# Redesigning a minibinder against a bacterial adenylyltransferase

The target is a probable nicotinate-nucleotide adenylyltransferase from bacteria.

Target sequence: MKIGILGGSFNPIHIGHIRMGIEVLERLGLDRVELVPAKRPPHKDGSDILPFDLRLELVERAIVGIPGLGSNALEGERAGPSFTCDTLHCYQSRQPKSKISFILGASTFLELPSWRRGVEIPEMASLVVVNRWTASDKVAGFIADHWPGAEPQGEGKWVFSTGQTIDLLDIPRMDIKAGHIRRRWLEKRNLRFLVPQAVEAVLEEKAALVEESWGKRR

Starting minibinder: MEELEKELRELAKEAVNDDVTEEEIAEILREIVEEHEEEGKEEGLETKEDAIDYVFDLLVDFLAYLAEGSPDDQKIYDLVFFMNQILMEILEE

In silico complex, binder last:
């Protein structure tokens, strides 16, 4: 089984997340793309992050009826900070016969070496680097610098001796700002075409809870 | 700001009706942002990012209005993505 993992805060999930999941699923012929909400400390002052369970609910409601998209609550099952390397390890342990691909944007990929065990991640799981720019030369140079063992295969693909790959996909830019959506919600403005209707409905149904994180509605 | 809203409403209408190309949309948005950045400051928009967020908000509102009781939601989603892309490119300049 070929499974893509799309991590994020999803505060809230929006159409950019969903479209990225669908594009990757279809372009690479994956069996699934699972949206994996990140865990957050619930007690931080000034935090504008919804509770984990609400963010998971929003994700679940957003993807109802979309073939090949799923969610995974695994980060909510762990104590302590949520690191990508731990999430990947959990997937490999629970699904050892599946090929796992980690999906991330090109700008995030260029920051990968700064993450906890970041330089090890491409050998833990294949990567799908999504990019709208003609950035293949920058990505190629970056890979050569940090992973000289990754052998170019042409057409935006690299292969490690482990059999893991890096695939560079040129898809529409998905830079919808979650903070912009939160601000519109606080201002009682329309979220249509920014989030699915099911997501907007939950935000309205649970407005008092949402206000505890995002602030009072005006 | 009535001039800004009028221009954006017309752009949204033209885009939905395929009366403008993607290149024309990008050029028009660039001109609108440049012409109205100062006026946006008087509306409480203190930065280029604030002005761009304001323009995006109006576009989403006008596109949602045009889609009401009406046709292909997929085209509107595509326009939202495209216009957001252009505005983000303008911000990065």
């Amino acid at each position: 089984m070929k499974i893509g993992i799309l991590g994020g805060s999803f505060n809230p999930i929006h159409i950019g997340h969903i479209r990225m999941g669908i594009e990757v699923l279809e372009r690479l012929g994956l069996d699934r793309v699972e949206l994996v909400p990140a865990k957050r400390p619930p007690h931080k002052d000034g935090s504008d992050i919804l509770p984990f369970d609400l963010r998971l609910e929003l994700v679940e409601r957003a993807i109802v009826g979309i073939p090949g998209l799923g969610s995974n609550a695994l980060e909510g099952e762990r104590a302590g900070p949520s690191f990508t390397c731990d999430t990947l390890h959990c997937y490999q342990s629970r699904q050892p016969k599946s090929k796992i691909s980690f999906i991330l944007g090109a700008s995030t990929f260029l920051e990968l070496p700064s993450w906890r065990r970041g330089v090890e991640i491409p050998e833990m799981a294949s990567l799908v680097v999504v990019n709208r720019w003609t950035a293949s030369d920058k990505v190629a140079g970056f890979i050569a610098d940090h992973w000289p063992g990754a052998e170019p295969q042409g057409e935006g693909k690299w292969v490690f001796s482990t059999g893991q790959t890096i695939d560079l996909l040129d898809i529409p830019r998905m830079d919808i700002k979650a903070g912009h959506i939160r601000r519109r919600w606080l201002e009682k403005r329309n979220l249509r075409f920014l989030v699915p209707q099911a997501v907007e409905a939950v935000l309205e149904e649970k407005a008092a809870l949402v206000e505890e994180s995002w602030g009072k509605r005006r | 700001m009535e001039e800004l809203e009028k221009e954006l409403r017309e752009l949204a209408k033209e885009a939905v009706n395929d009366d403008v190309t993607e290149e024309e949309i990008a050029e028009i948005l660039r001109e609108i942002v440049e012409e109205h950045e100062e006026e946006g400051k008087e509306e409480g928009l203190e930065t280029k990012e604030d002005a761009i967020d304001y323009v995006f908000d109006l576009l989403v509102d006008f596109l949602a209005y045009l889609a009401e009781g009406s046709p292909d939601d997929q085209k509107i989603y595509d326009l939202v993505f495209f216009m957001n892309q252009i505005l983000m490119e303008i911000l990065e300049e």

Every structure here was computed rather than measured, as was every verdict on whether a swap strengthened, weakened or maintained binding.

Round 1. Val80→Gln, in the binder's fourth helix, was predicted to bind far worse than the starting design. Valine had sat just within reach of the target's Ile15, Phe193 and Leu194, and with glutamine no reliable binding pose emerged. A polar amide is probably a poor match for such greasy surroundings.

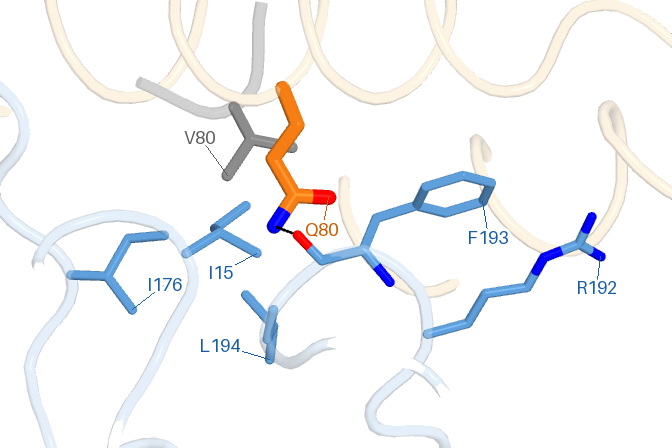
Val80→Gln near the target's Ile15, Phe193 and Leu194, with the old side chain in gray, the new one in orange and target residues in blue. Dashes in these pictures mark polar contacts in a single prediction; the text follows the consensus of the predictions, so the two can differ.

Round 2. With Phe56→Gln, in the binder's third helix, predicted affinity fell sharply. The phenyl ring had rested against the target's His180 and Leu194, whereas the variant could not be placed with confidence. Glutamine likely lacks the broad nonpolar face needed to cover those residues.

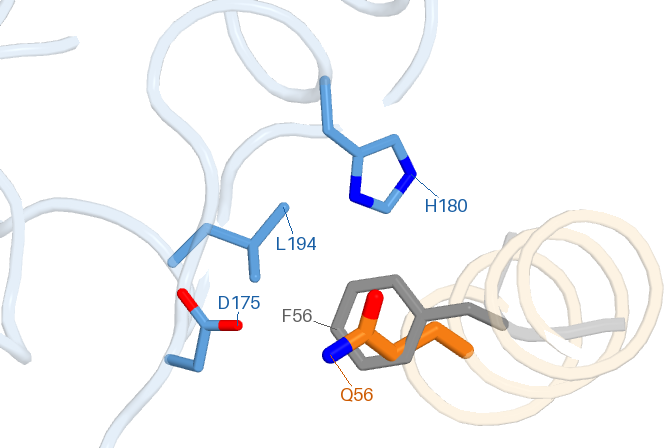
Phe56→Gln beside the target's His180 and Leu194.

Round 3. Val60→Asp and Ala64→Asn, both in the third helix, together scored far below the starting design. Val60 had leaned on the target's Arg184 and Leu194, and Ala64 on Phe193. No trustworthy pose remained. Putting polar groups against nonpolar residues may have been costly, though neither swap was tested alone.

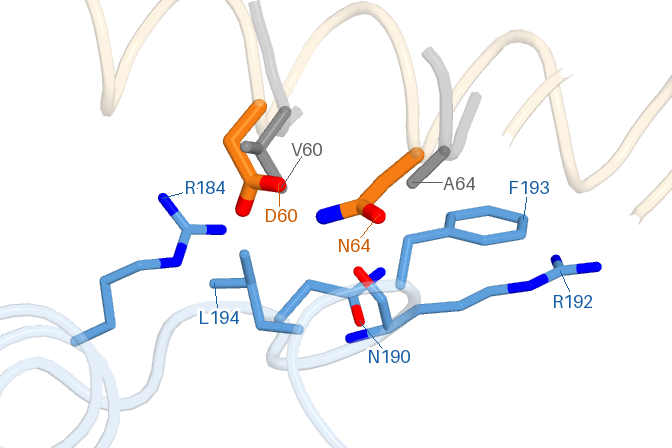
Val60→Asp and Ala64→Asn laid onto the earlier pose, near the target's Arg184, Phe193 and Leu194.

Round 4. Glu92→Thr, at the end of the fourth helix, lowered predicted affinity. Glutamate had formed a salt bridge with the target's Arg173, while the short, neutral threonine kept no lasting contact. The binder's Phe56 and Met88 gained some packing and Phe81 and Gln85 lost some, but the missing charge pair is the simplest explanation.

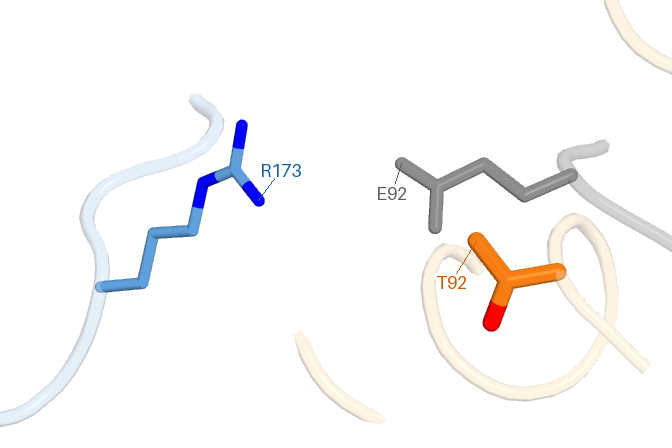
Glu92→Thr next to the target's Arg173.

Round 5. The modelled interface deteriorated badly with Asp57→Gln and Asp73→Tyr. In the third helix, Asp57 had hydrogen-bonded to the target's His180 and paired with Arg183, Arg184 and Arg189. In the fourth, Asp73 had paired with Arg192 and touched Phe193. The variant had no dependable pose, plausibly because it shed negative charge facing an arginine-rich surface, but the blame cannot be divided between the swaps.

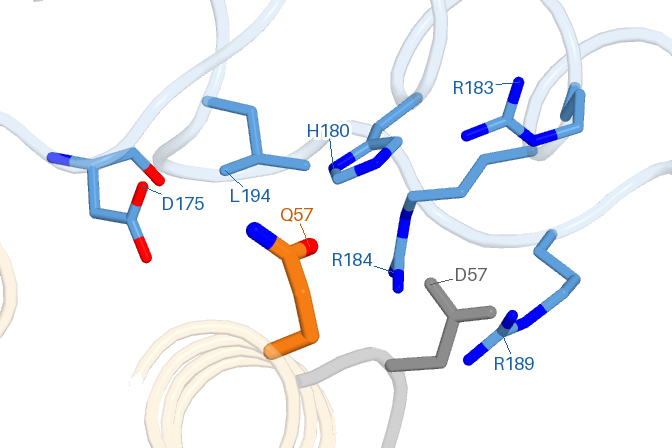
Asp57→Gln among the target's His180, Arg183, Arg184 and Arg189.

Round 6. Val60→Leu with Gln85→Asp left predicted affinity essentially unchanged, and neither was kept. Leucine covered the target's Arg184 and Leu194 just as valine had. In the fourth helix, Asp85 preserved glutamine's contact with the target's Arg173 and added a salt bridge to Arg132. Meanwhile, the binder's Asp57 lost its packing against His180, and Ala64 slipped off Phe193, so gains and losses may have cancelled.

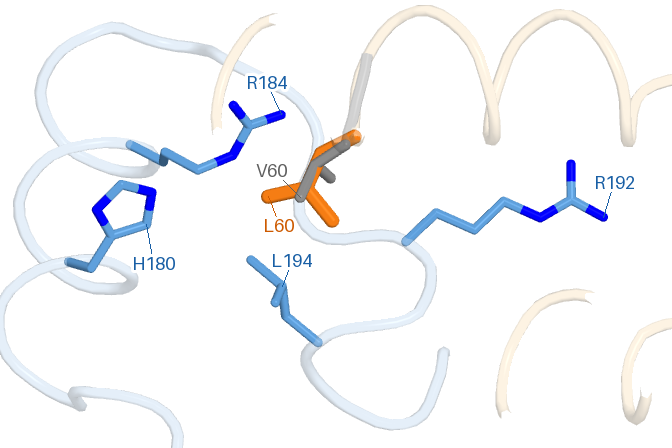
Val60→Leu beside the target's Arg184 and Leu194.

Round 7. Phe81→Leu, in the fourth helix, was predicted to bind better and became the current lead. Leucine retained the ring's contacts with the target's Ile15, Arg19, Met174 and Ile176, giving up only Gly16. The smaller side chain may have let the binder settle differently: its Val80 now packed against Ile15, and Ala67 and Ser70 made backbone hydrogen bonds with the target's Arg192. The binder's Asp73, however, let go of Arg192 and Phe193.

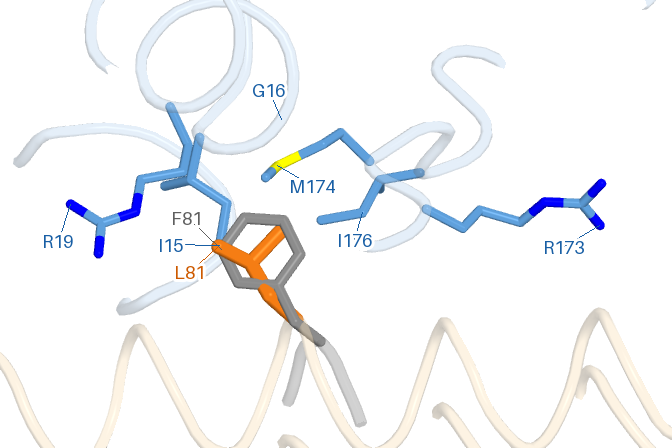
Phe81→Leu among the target's Ile15, Gly16, Arg19, Met174 and Ile176.

Round 8. Predicted affinity rose with Gln85→Arg, which joined Leu81 in the current lead. In the previous lead, glutamine had rested only on the target's Pro172, while arginine lay against both Pro172 and Arg173. Its long side chain seems to have supplied enough extra packing to outweigh having a positive neighbor.

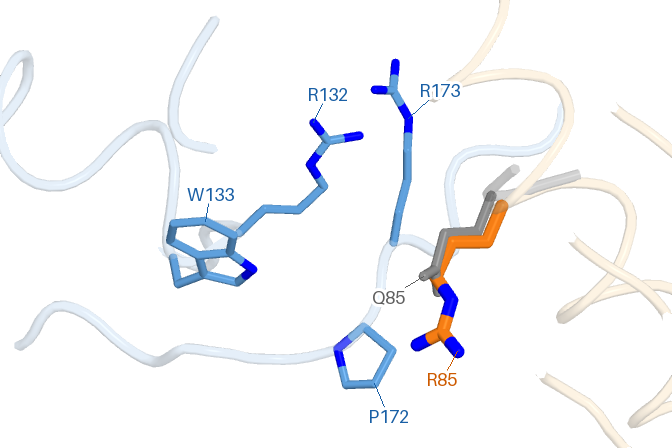
Gln85→Arg alongside the target's Pro172 and Arg173.

Round 9. Tyr77→Trp, in the fourth helix, scored below the current lead. Tyrosine had packed against the target's Ile15 and Phe193, and tryptophan kept both while also reaching Leu194 and Val195. The contacts alone do not explain the drop, although the larger ring may have fitted awkwardly.

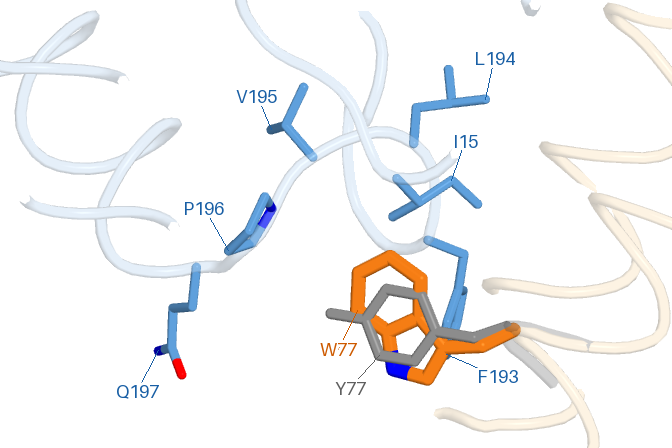
Tyr77→Trp near the target's Ile15, Phe193, Leu194 and Val195.

Round 10. Predicted affinity was much lower with Asn84→Gly. From the fourth helix, asparagine had pressed against the target's Ile176, whereas glycine merely grazed Asp175. The binder's Leu81 also lost Met174 and Ile176, and its Arg85 lost Arg173. Removing the side chain apparently loosened the whole contact with this target loop, and glycine tends to destabilize helices too.

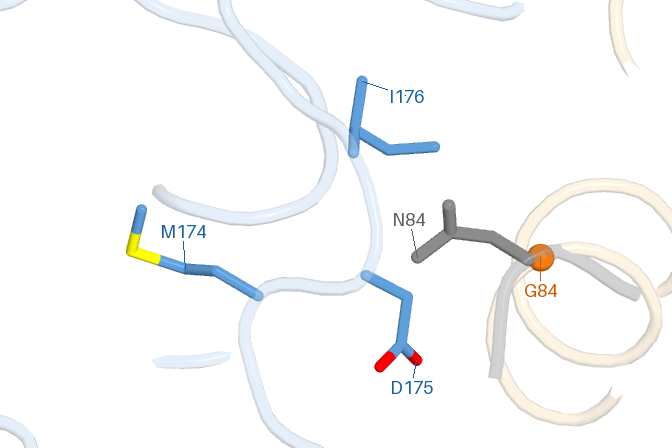
Asn84→Gly facing the target's Met174, Asp175 and Ile176.

Round 11. Arg85→Ile was predicted to bind much worse than the current lead. Isoleucine stayed on the target's Pro172 but lost arginine's contact with Arg173, and the binder's Met88 came away from Arg173 as well. A short, branched, nonpolar side chain appears ill suited to this charged edge of the site.

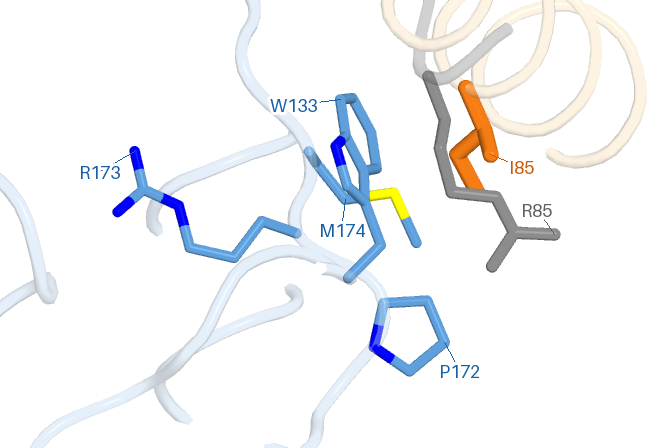
Arg85→Ile by the target's Pro172 and Arg173.

Round 12. With Glu92→Asn, the modelled interface deteriorated. In the current lead, glutamate formed salt bridges with both Arg132 and Arg173 of the target, while asparagine only brushed Arg173. Taken with the threonine in round 4, this suggests that polarity is not enough here, and that charge and reach matter.

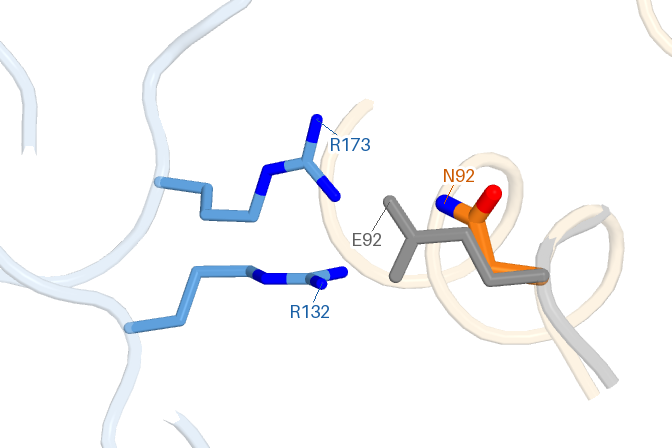
Glu92→Asn near the target's Arg132 and Arg173.

Round 13. Leu81→Phe combined with Asn84→Val sent predicted affinity steeply down. Leu81 had nestled among the target's Ile15, Arg19, Met174 and Ile176, with Asn84 also on Ile176, and the variant found no convincing pose. Phenylalanine had been tolerated in the starting design, which casts suspicion on valine or on the combination, though valine was never tried alone.

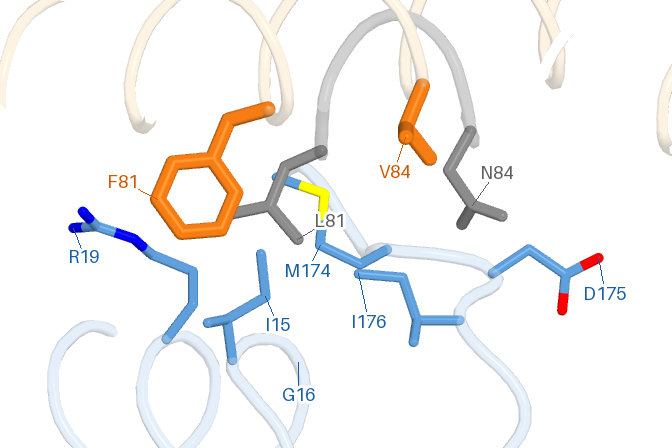
Leu81→Phe and Asn84→Val near the target's Ile15, Arg19, Met174 and Ile176.

Round 14. Asn84→Asp and Arg85→Leu scored far below the current lead. Aspartate kept asparagine's packing on the target's Ile176 and even hydrogen-bonded to its backbone, while leucine held on to Arg173 but lost Pro172. Those modest changes do not account for so large a fall. Placing an acid near the target's Asp175 could have hurt, as could a nonpolar residue at binder position 85.

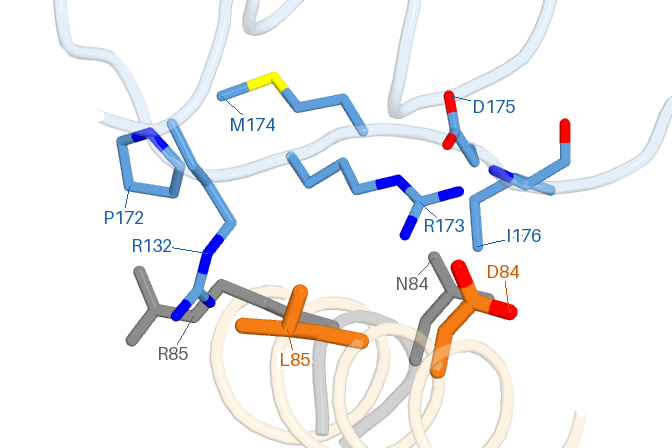
Asn84→Asp and Arg85→Leu along the target's loop from Pro172 to Ile176.

Round 15. Glu89→Phe, in the fourth helix, was predicted to bind far worse. The glutamate had made no persistent contact with the target, yet its replacement left the binder without a credible pose, so lost contacts offer no explanation. Its charge may have helped from a distance, or the bulky ring may have been hard to accommodate.

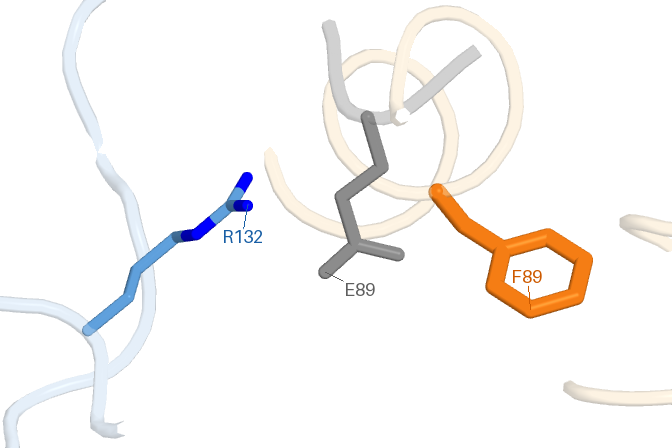
Glu89→Phe laid onto the earlier pose, near the target's Arg132.

Round 16. Predicted affinity fell heavily with Val80→Ala. Valine had packed against the target's Ile15 in the current lead, and the alanine variant could not be positioned reliably. Together with the glutamine of round 1, this implies that the position needs both nonpolar character and enough bulk.

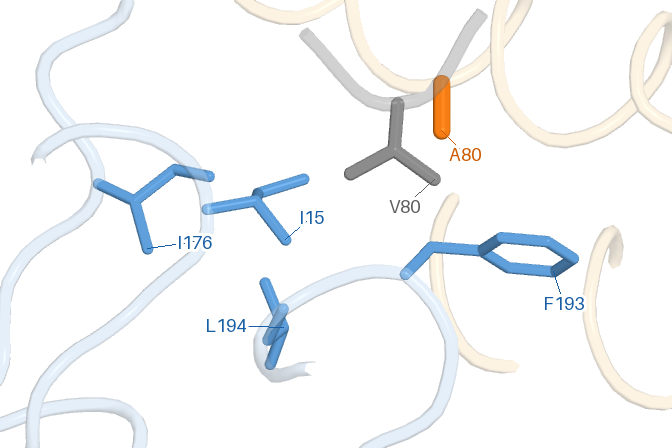
Val80→Ala near the target's Ile15, Phe193 and Leu194.

Round 17. The modelled interface improved with Ala64→Gln and Met88→Arg, and both entered the current lead. Alanine had only skimmed the target's Asn190, Arg192 and Phe193. Glutamine packed against Asn190 and hydrogen-bonded to Arg184 and to the backbone of Asn190 and Arg192. In the fourth helix, methionine had touched the target's Arg173 and Lys177, while arginine packed only on Arg173 and brought positive charge close to both. The binder's Asp57 lost its backbone hydrogen bond with Arg184 and its packing on Arg189. Glutamine's bonds are an appealing explanation, but neither swap was isolated.

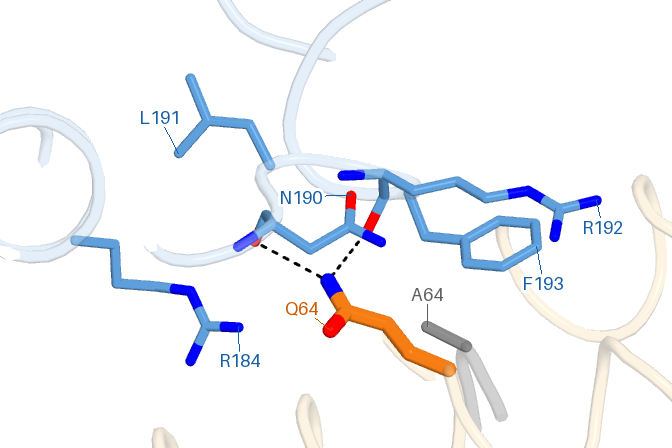
Ala64→Gln near the target's Arg184, Asn190 and Arg192.

Round 18. Asn84→Gly, now made in the updated lead, was predicted to bind far worse. As in round 10, packing on the target's Ile176 gave way to a glancing contact with Asp175, and the binder's Arg85 lost Arg173. A new salt bridge between the binder's Asp53 and the target's Arg183 evidently did not compensate.

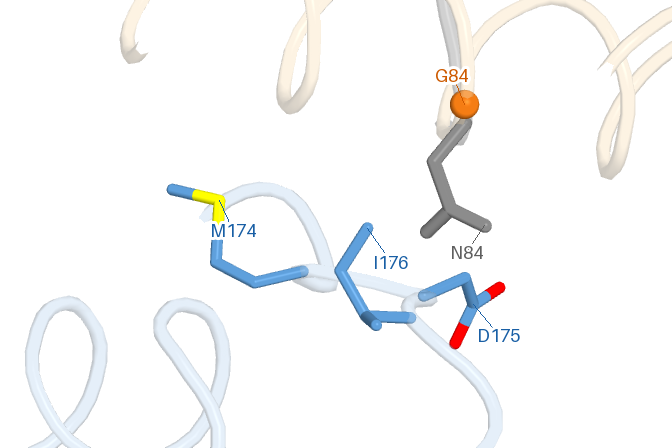
Asn84→Gly opposite the target's Asp175 and Ile176.

The best design overall came from round 17 and carried Ala64→Gln, Phe81→Leu, Gln85→Arg and Met88→Arg. It was predicted to bind far better than the starting design, with a confidently modelled interface.

Final sequence: MEELEKELRELAKEAVNDDVTEEEIAEILREIVEEHEEEGKEEGLETKEDAIDYVFDLLVDFLQYLAEGSPDDQKIYDLVLFMNRILREILEE

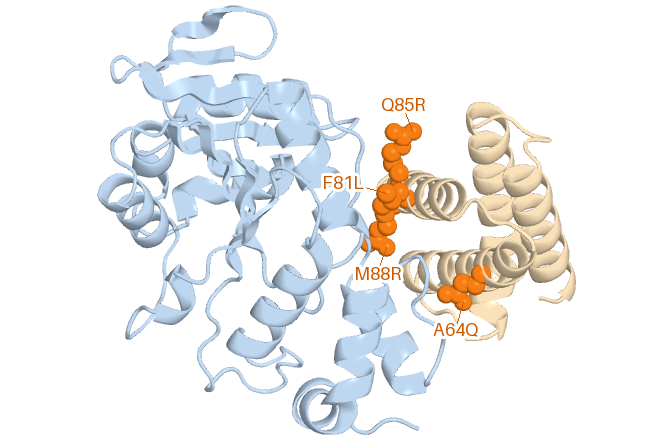
The final complex, with the target in pale blue, the binder in pale orange and the side chains that differ from the start as orange spheres.

Against this target, the predictions favor a well-fitted nonpolar center on the binder's third and fourth helices. The binder's Phe56 and Val60 cover the target's Leu194, Ala67, Ile76 and Tyr77 meet Phe193, and Tyr77, Val80 and Leu81 surround Ile15. Size matters as well as greasiness: leucine was preferred to phenylalanine at 81, tyrosine to tryptophan at 77, and valine to alanine at 80.

Around that center, the predictions favor acids facing the target's positive residues. The binder's Glu49 and Asp53 pair with Lys177, Asp57 and Asp61 with the cluster of Arg183, Arg184 and Arg189, Asp73 with Arg192, Asp78 with Arg19, and Glu92 with Arg132 and Arg173. Of these, only Glu92 was tested alone. Along the target's loops, the favored binder residues are asparagine at 84 against Ile176, a long arginine at 85 over Pro172 and Arg173, and a hydrogen-bonding glutamine at 64, the last supported only in combination with Arg88.

The predictions argue against glutamine at binder positions 56 and 80, glycine at 84, isoleucine at 85, phenylalanine at 89 and short neutral residues at 92. They also caution against judging a swap by added contacts alone, since tryptophan at 77 touched more of the target and was still predicted to bind worse.